# Shaping a minibinder for a bacterial nucleotidyltransferase domain

A phenylalanine on a beta strand is the landmark of this site on a bacterial polymerase beta nucleotidyltransferase domain-containing protein. Nearby lie two aspartates and a helix bearing leucines, a lysine and glutamates. The binder, 68 residues long, meets this surface with two helices and the loop between them. All structures here are modelled, so every effect on binding is a prediction, not a measurement.

Target sequence: MLGLSETELLTLRKVFTKFDAIEEVILFGSRAFGTHQKASDVDLAIKGKNIDLDTLAKLKYILEEETNLPYFFDVVIYDKISDKALKMAIDEGGIKIYMQEFKYA

Starting binder: NSLTEKEYKETRAKYRIISYFILAAKNGFLPKGVSKEEYDKAYAEFKRLRKAIYEYEEEQEEEEEANQ

Replacements are always in the binder. Each design is compared with the parent sequence, the best one up to that point.

## The first helix and its neighbours

Do Leu23 to Glu and Ala24 to Glu cost us any binding?

Prediction: Yes, a great deal. Leu23 rests on target Leu56, Lys60 and Val75, and Ala24 on target Leu53. The glutamates keep these neighbours, and Glu23 adds a salt bridge to the lysine. That probably cannot repay the cost of stripping water from two charges on a largely nonpolar patch.

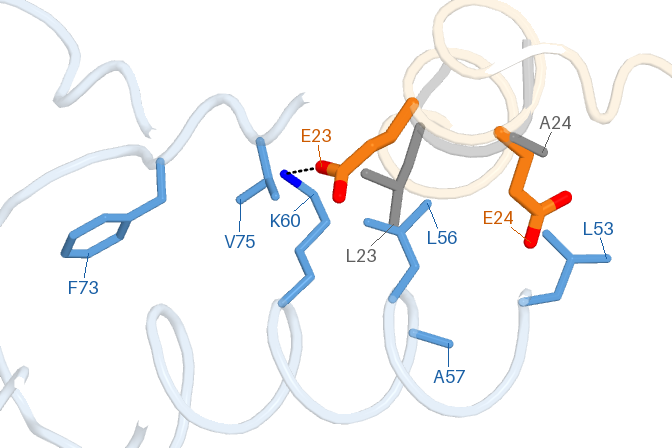
Leu23 to Glu and Ala24 to Glu, with old side chains gray, new ones orange, and target residues including Leu53, Leu56, Lys60 and Val75 blue. Only one of the repeated predictions is pictured each time, with dashes for its possible hydrogen bonds; the text goes by what most predictions agree on, which may be fewer bonds.

How do Tyr15 to Ser and Tyr20 to Glu change affinity?

Prediction: They probably lower it. Tyr15 hydrogen-bonds to target Glu64 and lies against target Phe72, whereas serine only grazes that ring. Glu20 gives up the tyrosine's contact with target Lys60 and finds no lasting partner. Removing both rings may leave too little surface covered.

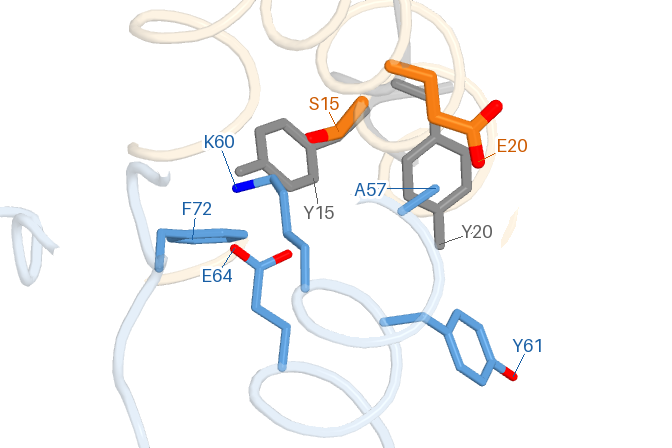
Tyr15 to Ser and Tyr20 to Glu beside target Lys60, Glu64 and Phe72.

Do Arg12 to Asn and Phe29 to Ile favour or disfavour binding?

Prediction: They strongly disfavour it. Asn12 trades a hydrogen bond to the backbone of target Glu64 for one to target Glu65. In the loop, Phe29 spans target Asp52, Leu53, Ile77 and Lys80, while isoleucine merely brushes Leu53 and Lys80. Being hydrophobic may not suffice without the ring's reach.

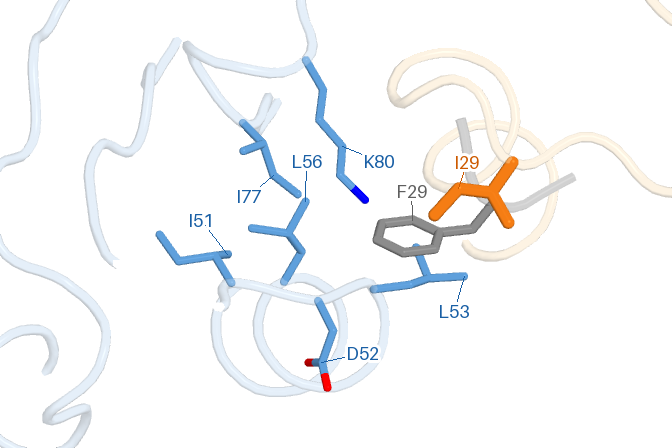
Phe29 to Ile near target Asp52, Leu53, Ile77 and Lys80.

Is there a binding cost to Tyr20 to Ile and Ile53 to Met?

Prediction: No, binding improves, and this becomes the parent sequence. Position 20 shifts from target Lys60 to target Ala57, a natural partner for an aliphatic side chain. Met53 keeps the isoleucine's contact with target Phe72, and binder Tyr15 gains a hydrogen bond to target Lys60. Either replacement could be responsible.

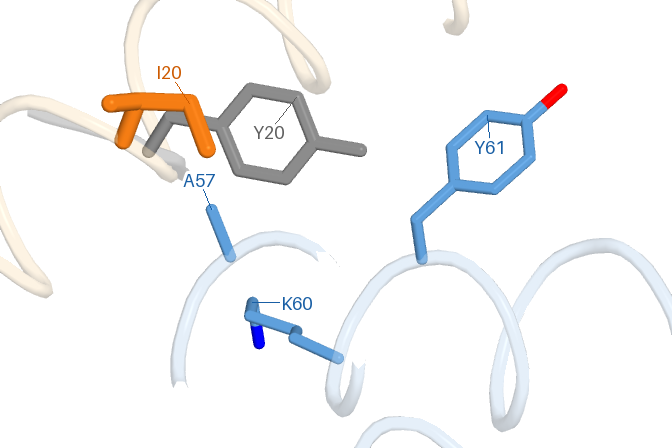
Tyr20 to Ile beside target Ala57, Lys60 and Tyr61.

## The loop and the flanking contacts

What do Arg16 to Met, Phe29 to Trp and Glu62 to Lys do to affinity?

Prediction: They probably lower it sharply. Met16 still touches target Tyr61 and Glu65 but cannot form the arginine's salt bridges to target Glu64 and Glu65. Trp29 meets the same residues as phenylalanine, and position 62 has no stable contact before or after. Lost charge pairing is one plausible cause.

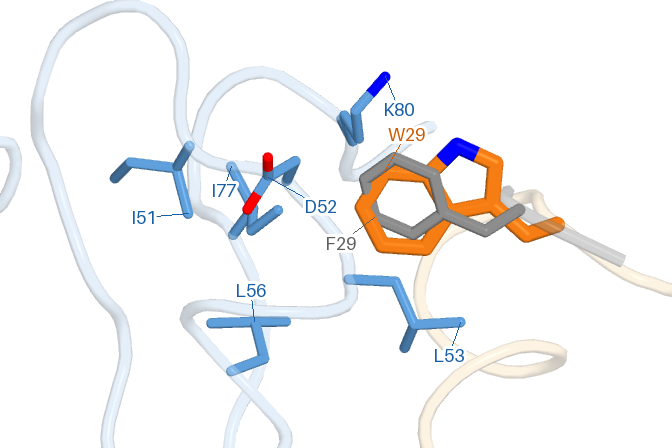
Phe29 to Trp among target Asp52, Leu53, Ile77 and Lys80.

Is binding favoured by Arg16 to Lys with Phe29 to Trp?

Prediction: It is disfavoured, though less than in the previous design. Lys16 keeps the positive charge yet loses both salt bridges, touching only target Glu65. Arginine's longer, forked end may suit these glutamates better. Trp29 again adds no partners, and its own effect cannot be separated.

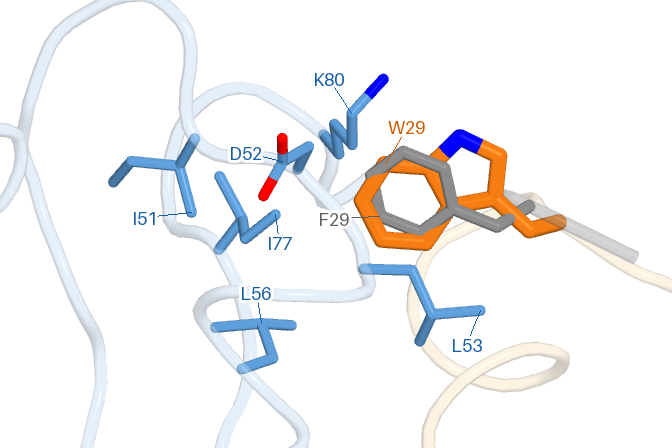
Phe29 to Trp beside target Leu53, Leu56, Ile77 and Lys80.

Do we give up binding with Tyr15 to His and Leu23 to Ile?

Prediction: Yes, the loss is large. His15 stays on target Phe72 without the hydrogen bonds to target Lys60 and Glu64. Ile23 keeps target Leu56 and Val75 but exchanges Leu53 and Ala57 for Lys60. Its branch near the backbone may fit less well, and binder Arg50 also loses its salt bridge to target Asp74.

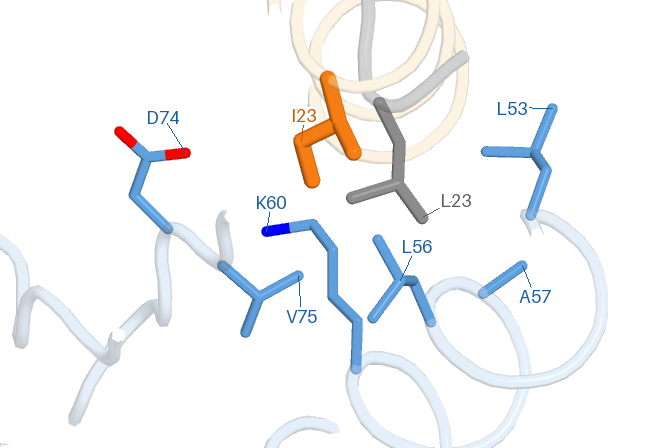
Leu23 to Ile among target Leu53, Leu56, Ala57, Lys60 and Val75.

How does affinity respond to Asn27 to Arg, Phe29 to Lys and Glu61 to Gln?

Prediction: It probably falls steeply, and the binder has no reliable modelled position. In the parent sequence, Asn27 hydrogen-bonds to the backbone of target Val75 and Ile77, Phe29 covers the adjoining patch, and Glu61 pairs with target Lys38. Long, charged side chains seem ill suited to the first two roles, though the new contacts are unknown.

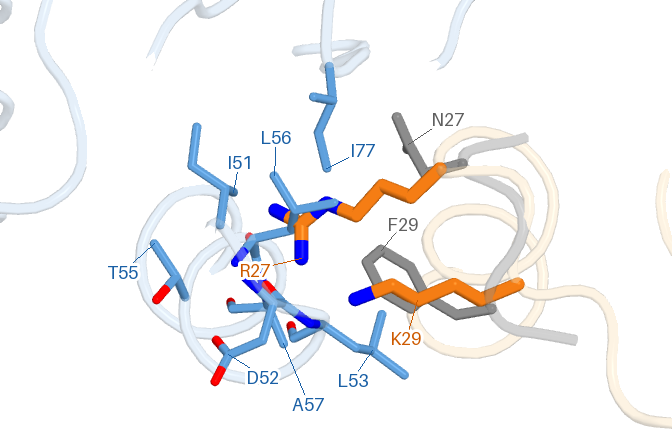
Asn27 to Arg and Phe29 to Lys, overlaid on the parent sequence's pose near target Leu53, Leu56 and Ile77.

## The second helix and the helical face

Do Asp40 to Asn and Glu57 to Met help or hinder binding?

Prediction: They help, and both enter the parent sequence. Glu57 hardly reaches target Phe72, whereas methionine settles against it, as suits a flexible, sulfur-bearing chain beside an aromatic ring. Binder Arg12 also reaches that ring, and binder Tyr54 gains a hydrogen bond to the same residue's backbone. Position 40 makes no lasting contact, so Met57 is the likelier, though unproven, contributor.

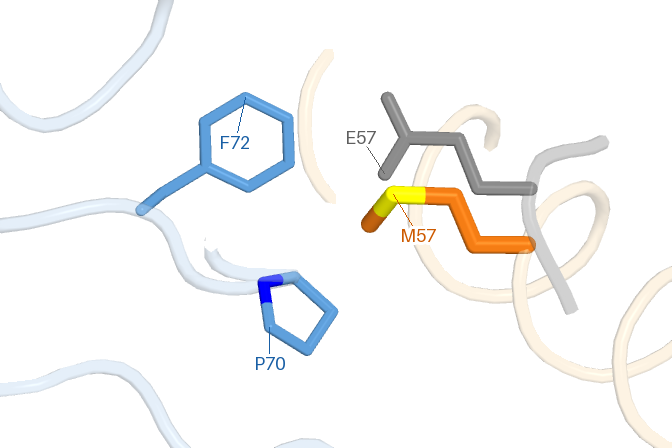
Glu57 to Met beside target Pro70 and Phe72.

Do Arg12 to Tyr, Leu23 to Val and Glu61 to Arg carry a binding penalty?

Prediction: Yes, a heavy one. Tyr12 hydrogen-bonds to target Glu65 but loses the salt bridge there, along with contacts to target Phe72 and the Glu64 backbone. The shorter Val23 touches target Leu56 and Lys60, leaving Leu53 and Ala57. Arg61 forfeits the salt bridge to target Lys38. Both charge pairing and nonpolar fit appear to suffer.

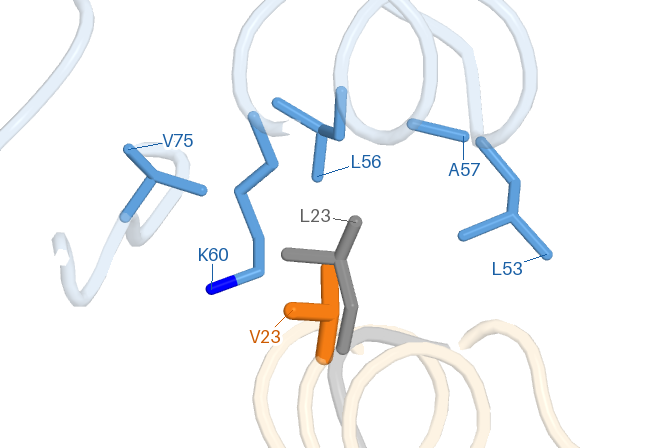
Leu23 to Val near target Leu53, Leu56, Ala57 and Lys60.

Which way do Ser2 to Thr, Ile20 to Phe and Phe46 to Met move affinity?

Prediction: Probably upward, and all three join the parent sequence. Phe20 keeps the contact with target Ala57 and extends to target Leu53, while binder Phe29 picks up target Leu56. Position 2 has no regular partner, and position 46 only skims target Asp74 either way. Fuller coverage of the nonpolar patch may explain the gain.

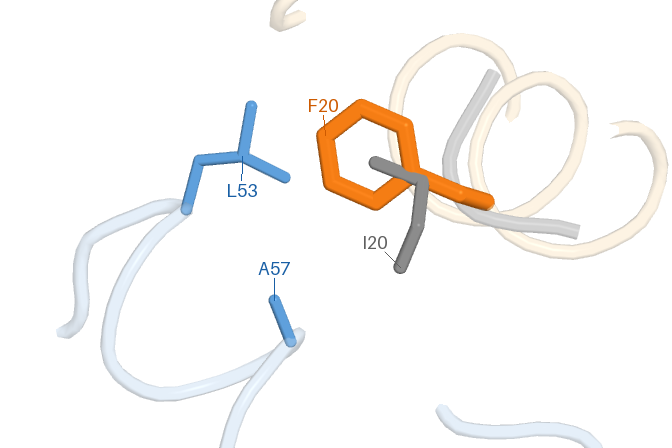
Ile20 to Phe against target Leu53 and Ala57.

## The strands and the surrounding surface

Do Leu23 to Phe, Asn27 to Trp and Glu58 to Gln work for or against binding?

Prediction: Strongly against, with no trustworthy placement of the binder. Leu23 and Asn27 both sit against target Leu56 in the parent sequence, so larger rings may crowd the site. Tryptophan also lacks the amide that can hydrogen-bond to the backbone of target Val75 and Ile77. Glu58 has no stable contact to lose.

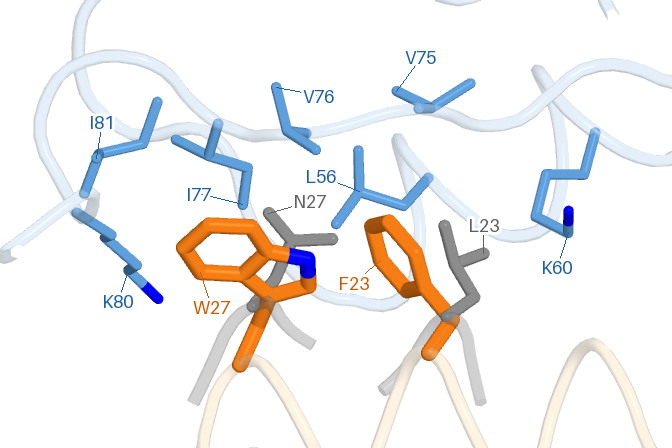
Leu23 to Phe and Asn27 to Trp near target Leu56, Val75, Val76 and Ile77.

Is any binding sacrificed by Tyr15 to Phe, Arg50 to Leu and Tyr54 to Phe?

Prediction: Yes, much of it, and the binder docks differently. Gone are the hydrogen bonds from Tyr15 to target Lys60 and Glu64, those from Tyr54 to target Asp41 and the Phe72 backbone, and the salt bridges from Arg50 to target Asp41 and Asp74. The nonpolar substitutes lie instead along the target's helical face, around Ala57 and Tyr61. Together, the polar groups probably help set the orientation.

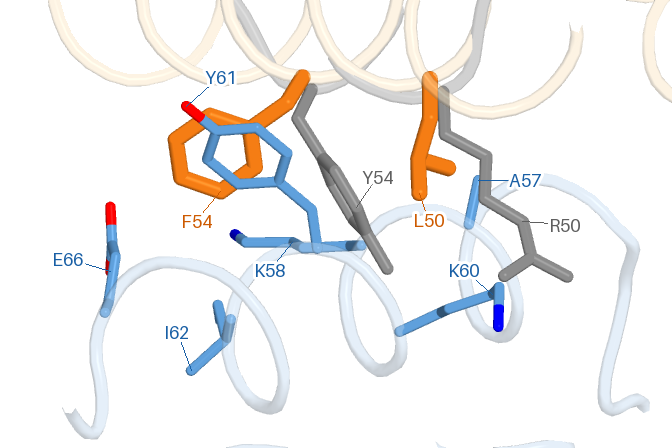
Arg50 to Leu and Tyr54 to Phe, with the old binder overlaid on the new pose near target Ala57, Lys60, Tyr61 and Ile62.

What happens to affinity with Arg12 to Lys, Leu23 to Ile and Phe29 to Gln?

Prediction: It probably drops a long way. Lys12 keeps the salt bridge to target Glu65 but loses target Phe72 and the Glu64 backbone. Ile23 trades target Val75 for Leu53, and Gln29 retains only target Leu53. Binder Lys26 also parts from target Asp74, and binder Asn27 from the target Val75 backbone, suggesting that this whole end loosens.

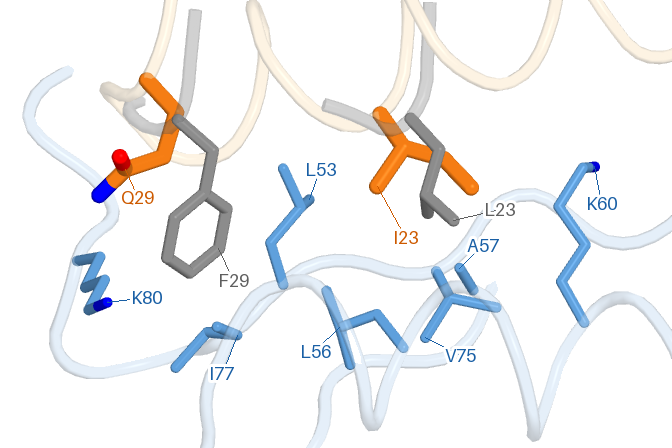
Leu23 to Ile and Phe29 to Gln near target Leu53, Leu56, Val75 and Ile77.

Do Tyr15 to Glu, Phe20 to Leu and Glu58 to Asp tip binding either way?

Prediction: Not appreciably, so the parent sequence stays. Glu15 still touches target Phe72, but loses the tyrosine's hydrogen bonds and brings a like charge near target Glu64. Leu20 keeps only target Ala57. Asp58 gains a salt bridge to target Lys38, which might compensate, but the contacts do not fully explain this tolerance.

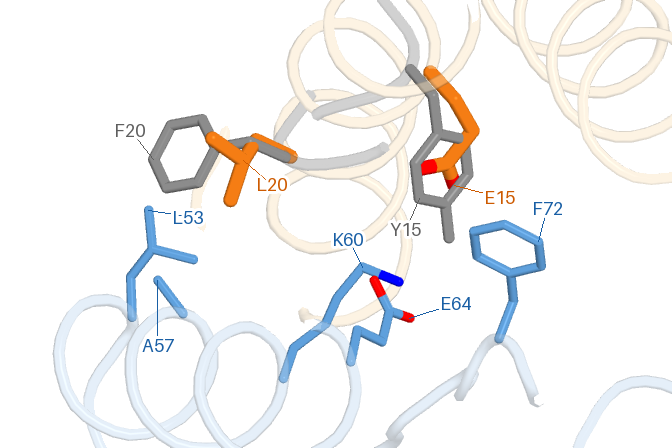
Tyr15 to Glu and Phe20 to Leu near target Leu53, Ala57, Glu64 and Phe72.

Do Lys47 to Asn, Arg50 to Ala and Met53 to Val cost any binding?

Prediction: Yes, binding is weaker. Asn47 loses the salt bridge to target Asp41. Ala50 loses those to target Asp41 and Asp74, plus a hydrogen bond to the target Phe73 backbone. Ala50 and Val53 still touch target Phe72, but binder Met57 slips off it. Leaving the aspartates without these partners probably contributes.

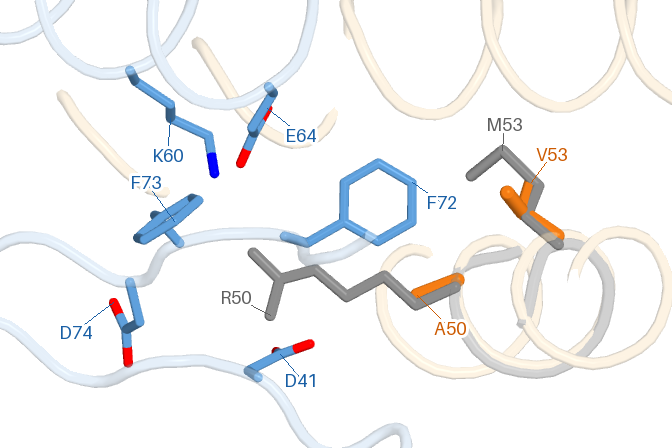
Arg50 to Ala and Met53 to Val near target Asp41, Phe72, Phe73 and Asp74.

## The whole interface

The best design carries Thr2, Phe20, Asn40, Met46, Met53 and Met57. It is predicted to bind far better than the starting binder, with a confidently modelled interface.

Final binder: NTLTEKEYKETRAKYRIISFFILAAKNGFLPKGVSKEEYNKAYAEMKRLRKAMYEYMEEQEEEEEANQ

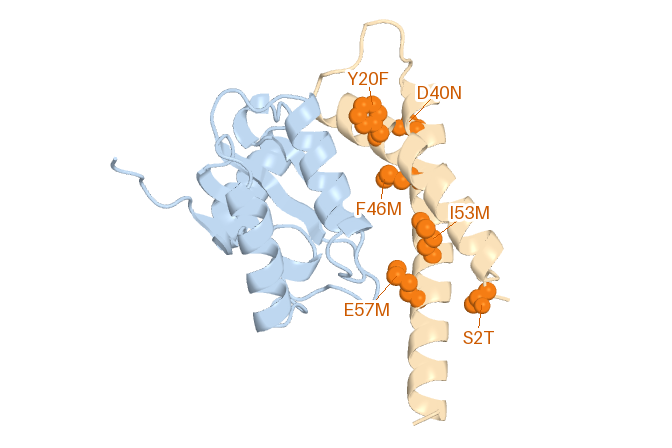
The final complex, with the target pale blue, the binder pale orange and side chains that differ from the start as orange spheres.

What does this target want from a binder?

Because replacements come in groups, each preference is an inference. The predictions favour nonpolar cover for target Leu53, Leu56 and Ala57, supplied by binder Phe20, Leu23, Ala24 and Phe29. They also favour surrounding target Phe72 with binder Met53, Tyr54 and Met57. Binder Tyr15 contributes there too, although one design does about as well without it.

Among polar contacts, they favour a compact amide at binder position 27 for the target's strand backbone, arginines at binder positions 12 and 16 for target Glu65, and binder Lys26, Lys47 and Arg50 for target Asp41 and Asp74.

They argue against acids at binder positions 23 and 24, against exchanging Leu23 or Phe29 even for similar residues, against bulk at position 27, and against stripping the polar groups from Tyr15, Arg50 and Tyr54 together.